Client: My target is a bacterial plasmid stabilization system protein: MGERRVRWTETARRDLDAIVNSIAEDSVENALAVLERLRERAESLQVAAGRGRVVPELRGLDVLQYREVIEQPWRIVYRIEADHVLVMAVRDGRRELRSLLLERLVRS

My starting binder is an antibody Fv: VH: QVQLQESGPGLVKPSQTLSLTCTVSGYSIDDFGLWNWIRQHPGKGLEWIGYILYNGSTNYNPSLKSRVTISRDTSKNQFSLKLSSVTAADTAVYYCARINGGDEYWGQGTLVTVSS VL: DVVMTQSPLSLPVTLGQPASISCRSSQSVLDSNGNDHLEWFQQRPGQSPRLLIYGGSNRASGVPDRFSGSGSGTDFTLKISRVEAEDVGVYYCYQSLKRTRTFGQGTKLEIK

The predicted pose of the binder on its target:
């Protein structure tokens, strides 16, 4: 009953590809296993998508529509739509993200 | 349940292009995974040809690389092999396979004979 | 390319007796996390290959416990504790650590 399909923006798919390519220097199978973990975490948003916190870097700017869930060390940034959840970015949480998120999500 | 099925011509003339398609059911090739083509010459062992990833990235056996193209059609949930400039040495059973740690699926295999 | 070398290439065995197949890789198949990317496949006559062992030592679902894998890095062994008639076929080791995947030559197991 409150289920929404999870969809991915093209830029979020490219984020996944970049993560996979980085890990695949060691092992392609390990990279695919990380992809499975990330997709499973994002697909869990089909229910209870409101459980993710508002992205702190954007909350301080009064931009409240983007939320995140964590699959260490990655942050999965998403927006809840009427009929689906839209994954907007997947980024390494150890890197500075404010400028990137502003450029991709707010100023685009 | 996941199933893989090879299809294509069983007889190819020398110098032509061998073209095979693997139809996948029960799993989306766009979700994630690594999709292989593997062949086996008569009376011989298995030879890996190449793979295509869920995102379209490919990698090929260096000994075949100049003649191999692997592609996908996500709308039909299929991935395909093209092997150009074939000779009798390319006669083999061709398999499509998904090999992924503790889970794996193989097609039944299709014999392709290269003969005049 | 990682060359996978199996021995023996032909293995006649009496029913009920153990069998052992060696696989050696020209480069380590151990990843930076300490996991081996080494699989064993069985191909029965007229059939597609079937996964027996993954990660060097883990039995795949539905594989009888008479099959076991051991080893790490460059040296691996597949053992069958008591060979049964259904075990006839060719056994392949396979590495997937490197982007170019490679199979061993195969070991043909036959009943004497």
């Amino acid at each position: 009953m409150g289920e929404r399909r999870v969809r991915w923006t093209e830029t979020a798919r490219r984020d996944l590809d970049a993560i996979v390519n980085s890990i695949a220097e060691d092992s392609v199978e390990n990279a695919l296993a990380v992809l499975e973990r990330l997709r499973e975490r994002a697909e869990s948003l089909q229910v209870a998508a409101g459980r993710g916190r508002v992205v702190p870097e954007l909350r301080g700017l009064d931009v409240l529509q983007y939320r995140e869930v964590i699959e260490q060390p990655w942050r999965i940034v998403y927006r809840i739509e009427a009929d689906h959840v839209l994954v907007m970015a997947v980024r390494d949480g150890r890197r500075e993200l404010r400028s990137l998120l502003l450029e991709r999500l707010v100023r685009s | 349940q996941v199933q893989l099925q090879e299809s294509g011509p069983g007889l190819v003339k020398p110098s032509q292009t061998l073209s095979l398609t693997c139809t996948v059911s029960g799993y989306s090739i766009d979700d994630f995974g690594l999709w292989n083509w593997i062949r086996q010459h008569p009376g011989k062992g298995l030879e890996w040809i190449g793979y295509i990833l869920y995102n379209g990235s490919t990698n090929y056996n260096p000994s075949l690389k100049s003649r191999v193209t692997i592609s996908r059609d996500t709308s039909k949930n299929q991935f395909s092999l093209k092997l150009s400039s074939v000779t009798a040495a390319d006669t083999a059973v061709y398999y499509c396979a998904r090999i992924n740690g503790g889970d794996e699926y193989w097609g039944q295999g299709t014999l392709v004979t290269v003969s005049s | 390319d990682v060359v996978m070398t199996q021995s023996p290439l032909s293995l006649p065995v009496t029913l009920g007796q153990p069998a052992s197949i060696s696989c050696r890789s020209s480069q380590s198949v151990l990843d930076s996390n300490g996991n081996d990317h080494l699989e064993w496949f069985q191909q029965r006559p007229g059939q597609s290959p079937r996964l027996l062992i993954y990660g060097g030592s883990n039995r795949a679902s539905g594989v009888p416990d008479r099959f076991s894998g051991s080893g790490s890095g460059t040296d691996f062994t597949l053992k069958i504790s008591r060979v049964e008639a259904e075990d006839v076929g060719v056994y392949y080791c396979y590495q997937s650590l490197k982007r170019t995947r490679t199979f061993g030559q195969g070991t043909k197991l036959e009943i004497k």

How does it sit on the target?

Consultant: Every structure and outcome here is a computational prediction, with no assay behind it. H: and L: mark the binder's heavy and light chains, each numbered sequentially, and unprefixed residues are the target's.

The site is mostly helical. H:Phe32 in CDR-H1 rests against Leu35, Glu36 and Arg39, while H:Leu34 meets Leu32. In CDR-H2, H:Leu53 covers Val28, and H:Tyr54 lies against Leu32 and Leu35 while hydrogen bonding to Asp17. In CDR-L1, L:Ser32 hydrogen bonds to Asp26, and L:Asp31 to Asn30. CDR-L3 sets L:Arg99 against Val28 and makes a salt bridge from L:Arg101 to Glu29.

Client: Rate H:D31V + H:Y51I: helps, hurts, or neutral?

Consultant: It is predicted to hurt badly. H:Asp31 only grazes Arg39, as H:Tyr51 does Val28, yet with branched hydrophobic replacements the candidate has no reliable placement. Losing an acid near an arginine may matter, but such light contacts explain little.

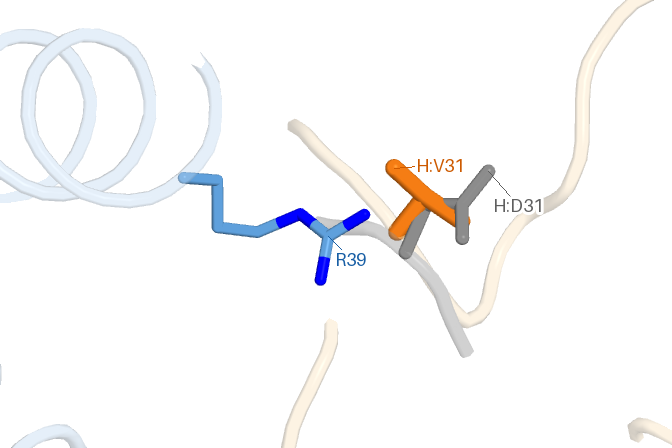
H:D31V beside Arg39, with the old side chain gray, the new one orange and the target blue. Throughout, dashed lines are the polar contacts of just the one model drawn; the description keeps to bonds found in a majority of the models.

Client: Estimate whether H:L34V + H:Y51W + H:N55K improves, impairs, or maintains binding.

Consultant: It likely impairs predicted binding severely. The mutations shorten the side chain against Leu32, enlarge the ring near Val28 and put a positive charge beside Asp17. No convincing arrangement emerges, and the three effects cannot be separated.

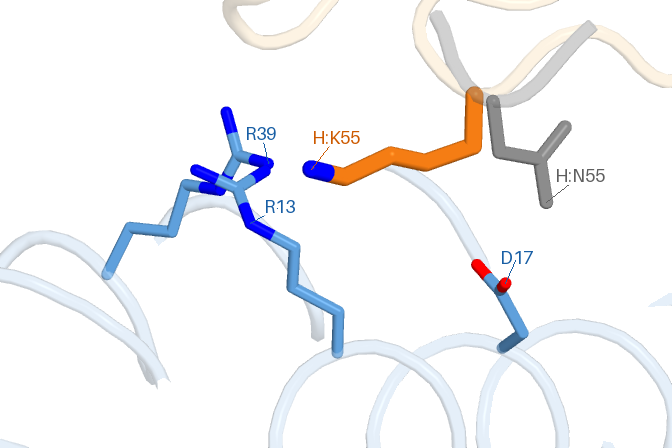
H:N55K overlaid on the earlier pose, with Arg13, Asp17 and Arg39.

Client: Is complex formation favoured or disfavoured by H:L53N?

Consultant: Strongly disfavoured, by prediction. H:Leu53 lies against Val28, and with asparagine there the binder finds no definite position. Since this is the only mutation, I infer that Val28 needs a nonpolar partner here, which a polar amide cannot supply.

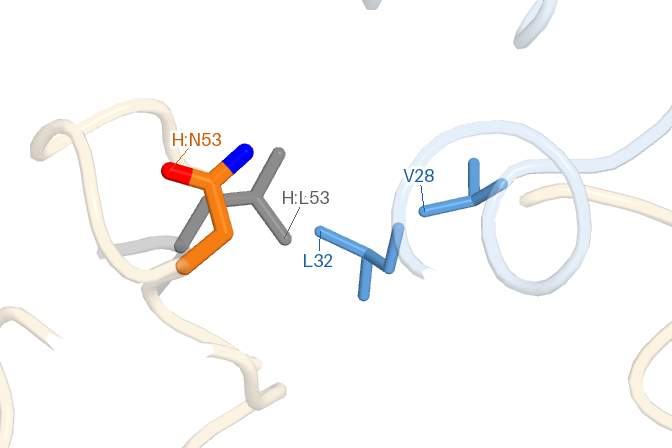
H:L53N overlaid on the earlier pose, with Val28 and Leu32.

Client: If I try H:D31T + L:S96Y + L:R99I, what do you anticipate?

Consultant: A steep decline in modelled binding. The candidate gives up the arginine against Val28 and alters faint contacts with Arg39 and Glu29, leaving its docking uncertain. Tyrosine may be too bulky for the place of L:Ser96 beside Glu29, though nothing isolates that.

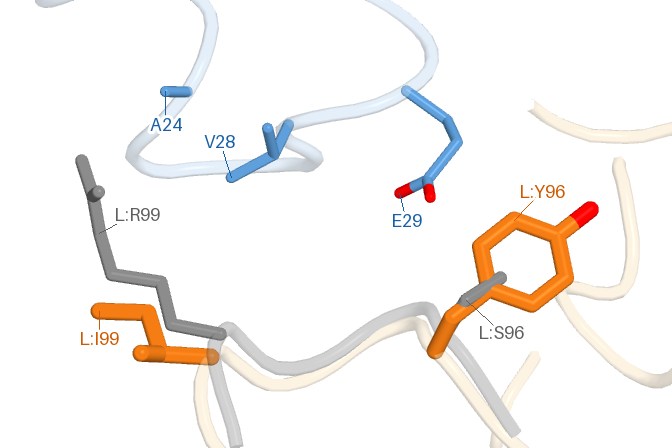
L:R99I + L:S96Y overlaid on the earlier pose, with Ala24, Val28 and Glu29.

Client: How do you rate L:L97S?

Consultant: Neutral, in the prediction. L:Leu97 in CDR-L3 brushes Asp26 and Ser27; serine brushes only Asp26, while L:His37 gains a hydrogen bond to Ser27. The leucine seems to contribute little on this polar patch. The starting design remains the incumbent, the best so far.

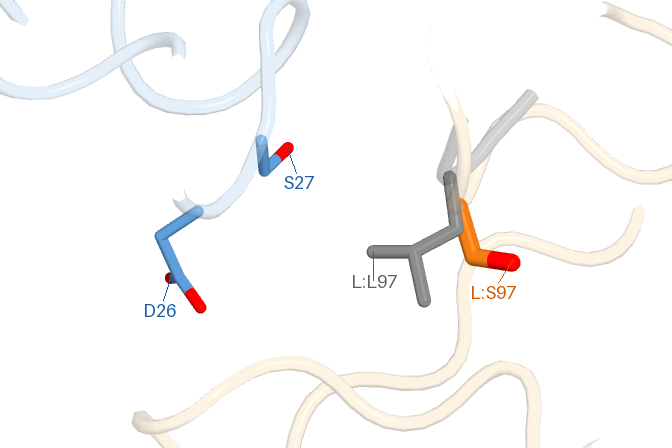
L:L97S beside Asp26 and Ser27.

Client: What is your estimate for L:S96L + L:L97Y?

Consultant: It is expected to impair binding greatly. The original residues skim Glu29, Asp26 and Ser27, and the larger pair yields no trustworthy complex. Both candidates that enlarge L:Ser96 fare poorly, which suggests limited room near Glu29, although each carries other mutations.

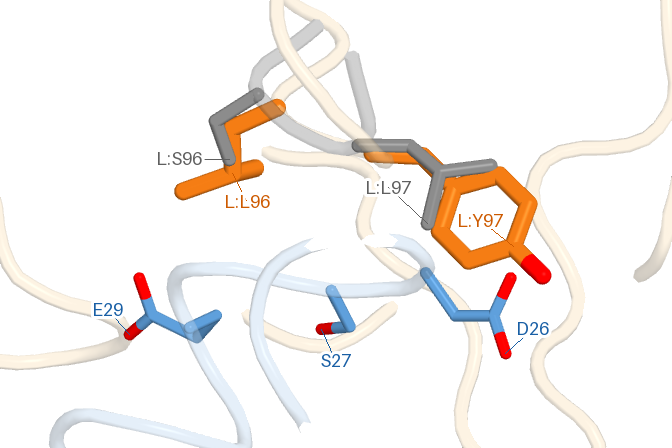
L:L97Y + L:S96L with Asp26, Ser27 and Glu29.

Client: Does H:Y51K + H:Y54T + L:S32A favour or disfavour the complex?

Consultant: The prediction heavily disfavours it. The candidate removes the H:Tyr54 ring from Leu32 and Leu35, deletes the L:Ser32 hydroxyl that bonds to Asp26, and brings a charge near nonpolar Val28. Any of these could account for its lack of a settled position.

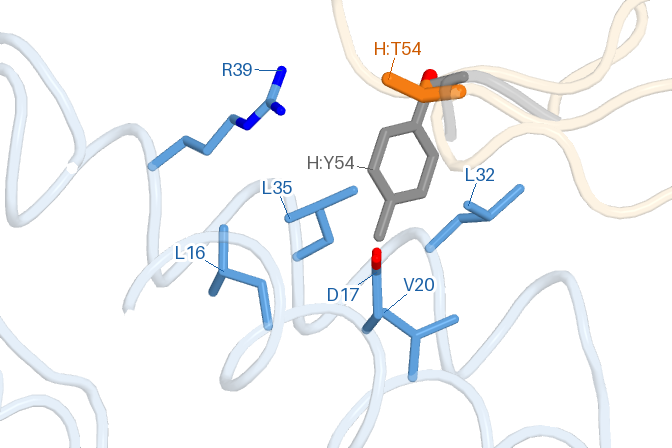
H:Y54T overlaid on the earlier pose, with Asp17, Val20, Leu32 and Leu35.

Client: What would you anticipate from H:F32Y + L:N33K?

Consultant: Essentially no change in computed binding. H:Tyr32 touches and hydrogen bonds to Glu36, but lacks the phenylalanine's packing against Leu35 and Arg39. L:Lys33 loses the asparagine's slight contact with Asn30, and the bond from H:Tyr54 to Asp17 disappears. Gains and losses may cancel, and the incumbent stays.

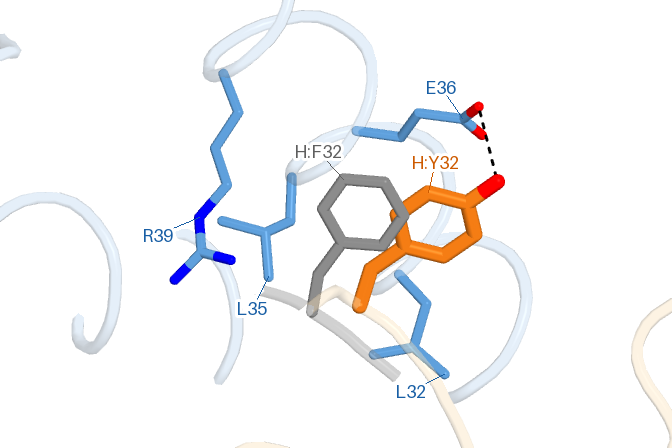
H:F32Y with Leu32, Leu35, Glu36 and Arg39.

Client: Does H:I99N + L:D31K help, hurt, or do neither?

Consultant: It hurts predicted binding a great deal. H:Ile99 in CDR-H3 hardly reaches Glu29, while L:Asp31 bonds to Asn30 close to the similarly charged Asp26. Lysine might seem a natural cure for that repulsion, yet the candidate cannot be placed with confidence. Either mutation could be responsible.

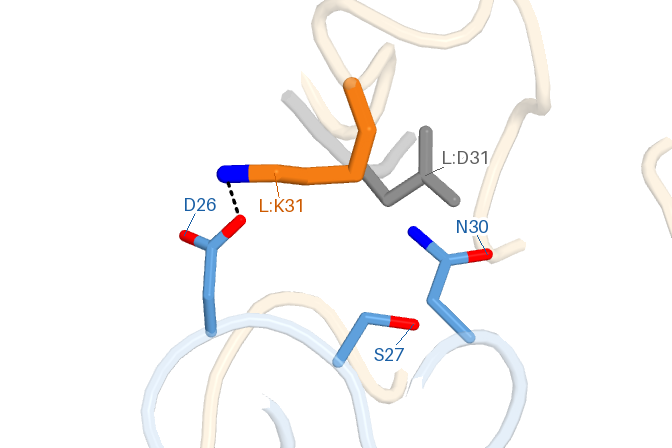
L:D31K with Asp26, Ser27 and Asn30.

Client: Would H:G33Y improve, impair, or maintain binding?

Consultant: It likely improves binding, as modelled, and this candidate becomes the incumbent. Glycine and tyrosine both merely graze Leu32, so the contacts do not explain the gain. Replacing a flexible glycine might steady CDR-H1 between its two packing residues, but that is conjecture.

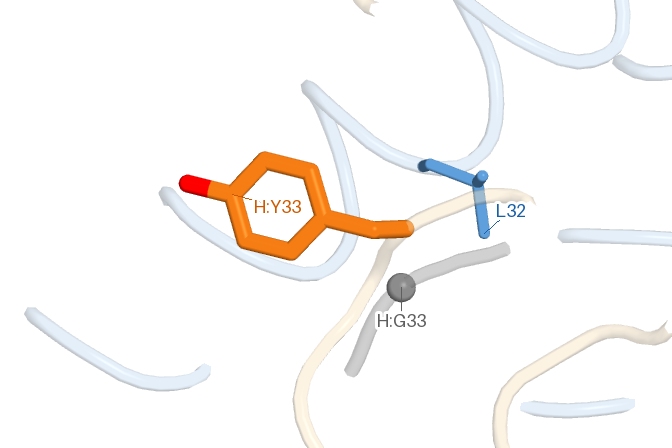
H:G33Y beside Leu32.

Client: With H:Tyr33 carried forward, is complex formation favoured or disfavoured by L:D31N?

Consultant: Sharply disfavoured, according to the prediction. Asparagine removes the charge near Asp26 and could in principle still bond to Asn30, yet no dependable pose results. Together with the lysine candidate, this suggests that the carboxylate itself matters, for reasons the contacts leave unclear.

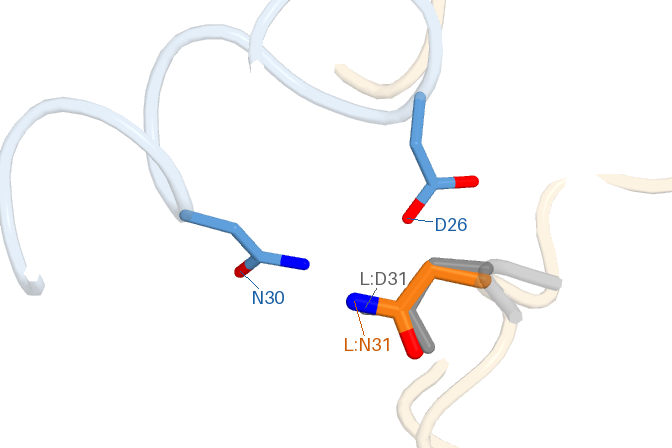
L:D31N overlaid on the earlier pose, with Asp26 and Asn30.

Client: What outcome would you expect from H:Y54D?

Consultant: A large predicted decline. In the incumbent, H:Tyr54 covers Val20, Leu32 and Leu35 and bonds to Asp17. With aspartate, the binder has no clear seat. A short acid presumably cannot cover that hydrophobic patch, and it may also repel Asp17.

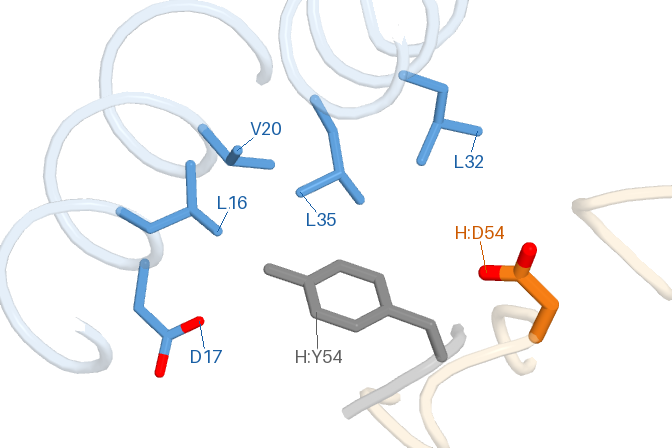
H:Y54D with Leu16, Asp17, Val20, Leu32 and Leu35.

Client: Rate H:Y54N + H:I99R + L:L97N.

Consultant: It is predicted to hurt. H:Asn54 keeps the bond to Asp17 but loses the ring's packing. H:Arg99 skims Leu32 where isoleucine skims Glu29, and L:Asn97 makes no lasting contact. The binder shifts: L:His37 and L:Ser96 engage Glu29, but H:Leu53 leaves Val28, and L:Asp31 leaves Asp26 and Asn30. The Asp17 bond alone appears insufficient to stand in for tyrosine.

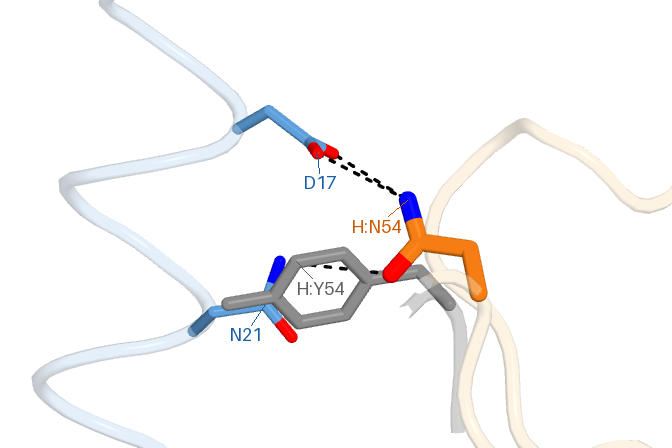
H:Y54N with Asp17 and Asn21, the old binder overlaid on the new pose.

Client: Estimate the effect of H:I99F + L:H37F.

Consultant: It likely impairs computed binding severely. H:Ile99 lightly touches Glu29, and L:His37 in CDR-L1 sits at the edge of Ser27, Glu29 and Asn30. The candidate has no credible docking, perhaps because phenyl rings add bulk and offer these polar residues no hydrogen bonds.

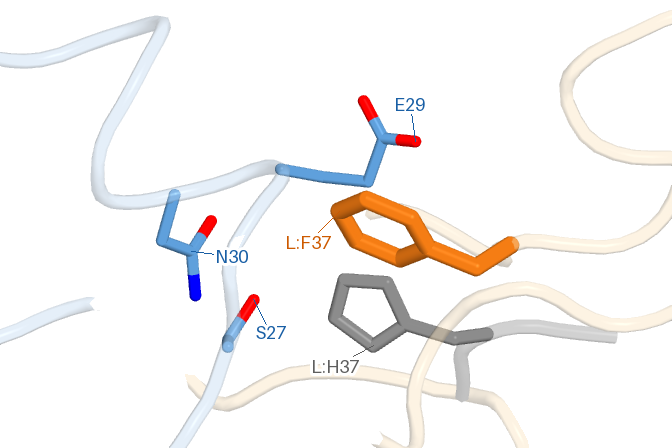
L:H37F with Ser27, Glu29 and Asn30.

Client: Is the complex favoured or disfavoured by H:Y33M + H:Y51V?

Consultant: Strongly disfavoured in the modelling. The tyrosines make only glancing contact with Leu32 and Val28 respectively, yet without them the binder's position is unresolved. The rings may support the shape of the binding loops, though neither mutation is seen alone.

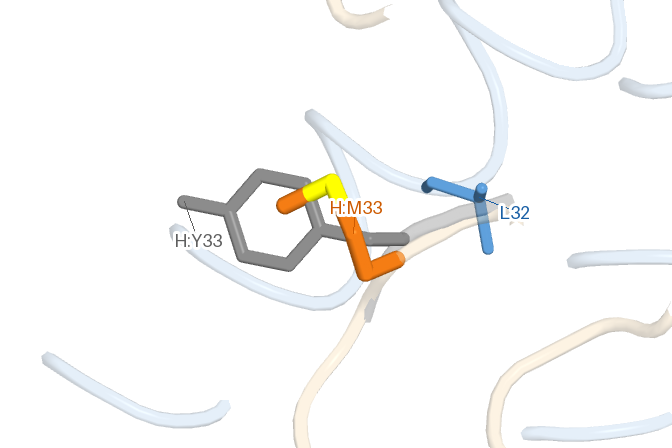
H:Y33M overlaid on the earlier pose, with Leu32.

Client: If I try L:L97R + L:K98G, what do you anticipate?

Consultant: An improvement in predicted binding, so both mutations join the incumbent. Where leucine only brushes the surface, L:Arg97 lies against Asp26, forms a salt bridge with it and hydrogen bonds to the backbone of Glu25 and Asp26. L:Lys98 has no stable contact, whereas L:Gly98 bonds backbone to backbone with Asp26. H:Asn55 also settles against Asp17. Arginine plausibly suits this acidic stretch, and glycine may let the loop approach it, but the credit belongs to the pair.

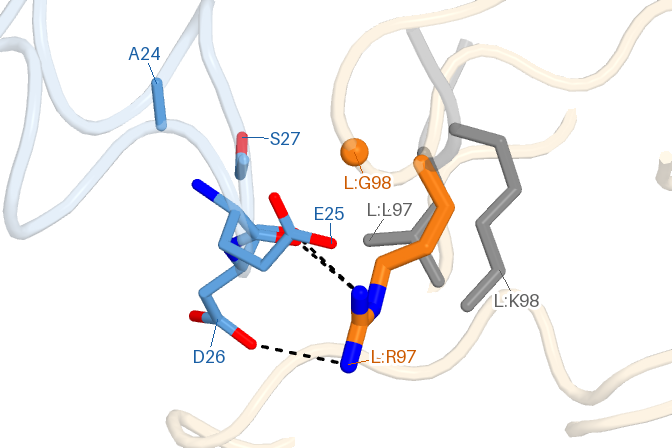
L:L97R + L:K98G with Ala24, Glu25, Asp26 and Ser27.

Client: Rate H:F32Y + H:L34I + L:H37R: helps, hurts, or neutral?

Consultant: It helps, by prediction, and all three are kept. H:Tyr32 retains packing against Leu35, Glu36 and Arg39 but loses Leu32. H:Ile34 meets Val28, Glu29 and Leu32, just as the incumbent's leucine does. L:Arg37 turns histidine's faint contacts into hydrogen bonds with Ser27 and Asn30. Elsewhere, H:Tyr51 closes onto Val28 and L:Ser96 bonds to Glu29. Arginine's longer reach is a tempting explanation, but no candidate isolates it.

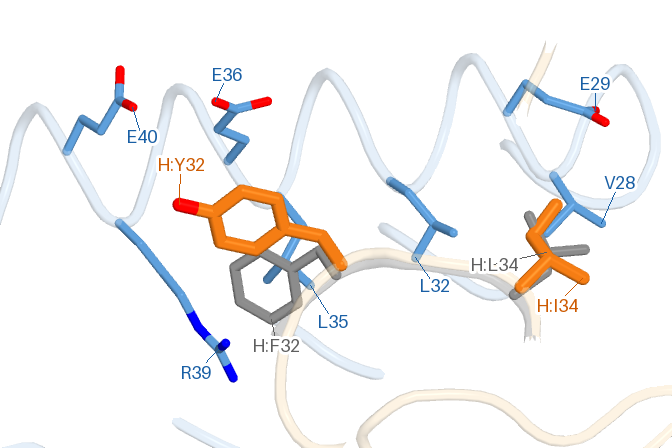
H:F32Y + H:L34I with Val28, Glu29, Leu32, Leu35, Glu36 and Arg39.

Client: Which design is best overall?

Consultant: That candidate, which is predicted to bind far better than the start. It carries H:F32Y + H:G33Y + H:L34I + L:H37R + L:L97R + L:K98G, and its sequence is: VH: QVQLQESGPGLVKPSQTLSLTCTVSGYSIDDYYIWNWIRQHPGKGLEWIGYILYNGSTNYNPSLKSRVTISRDTSKNQFSLKLSSVTAADTAVYYCARINGGDEYWGQGTLVTVSS VL: DVVMTQSPLSLPVTLGQPASISCRSSQSVLDSNGNDRLEWFQQRPGQSPRLLIYGGSNRASGVPDRFSGSGSGTDFTLKISRVEAEDVGVYYCYQSRGRTRTFGQGTKLEIK

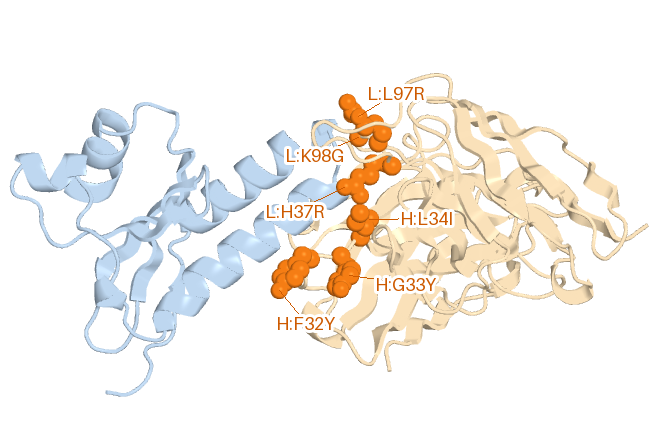
The whole final complex, with the target pale blue, the binder pale orange and side chains that differ from the start as orange spheres.

Client: What does this target want from a binder?

Consultant: The predictions favour hydrophobic cover from the heavy chain over Val20, Val28, Leu32 and Leu35. Single mutations support a nonpolar H:Leu53, an aromatic H:Tyr54 that also bonds to Asp17, and H:Tyr33 in preference to glycine. A ring at H:32, an aliphatic side chain at H:34 and H:Tyr51 complete that surface.

From the light chain, they favour positive charges and hydrogen bond donors along the stretch from Glu25 to Asn30. In the best design, L:Arg97 pairs with Asp26, L:Arg99 with Glu25 and L:Arg101 with Glu29, while L:Arg37 bonds to Ser27 and Asn30. The small residues L:Ser32, L:Ser96 and L:Gly98 add further hydrogen bonds.

They argue against short polar replacements at H:53 or H:54, and against removing the charge of L:Asp31 despite its acidic neighbour. With less certainty, because those mutations come in groups, they also discourage replacing H:Tyr51 or H:Ile99 and enlarging L:Ser96.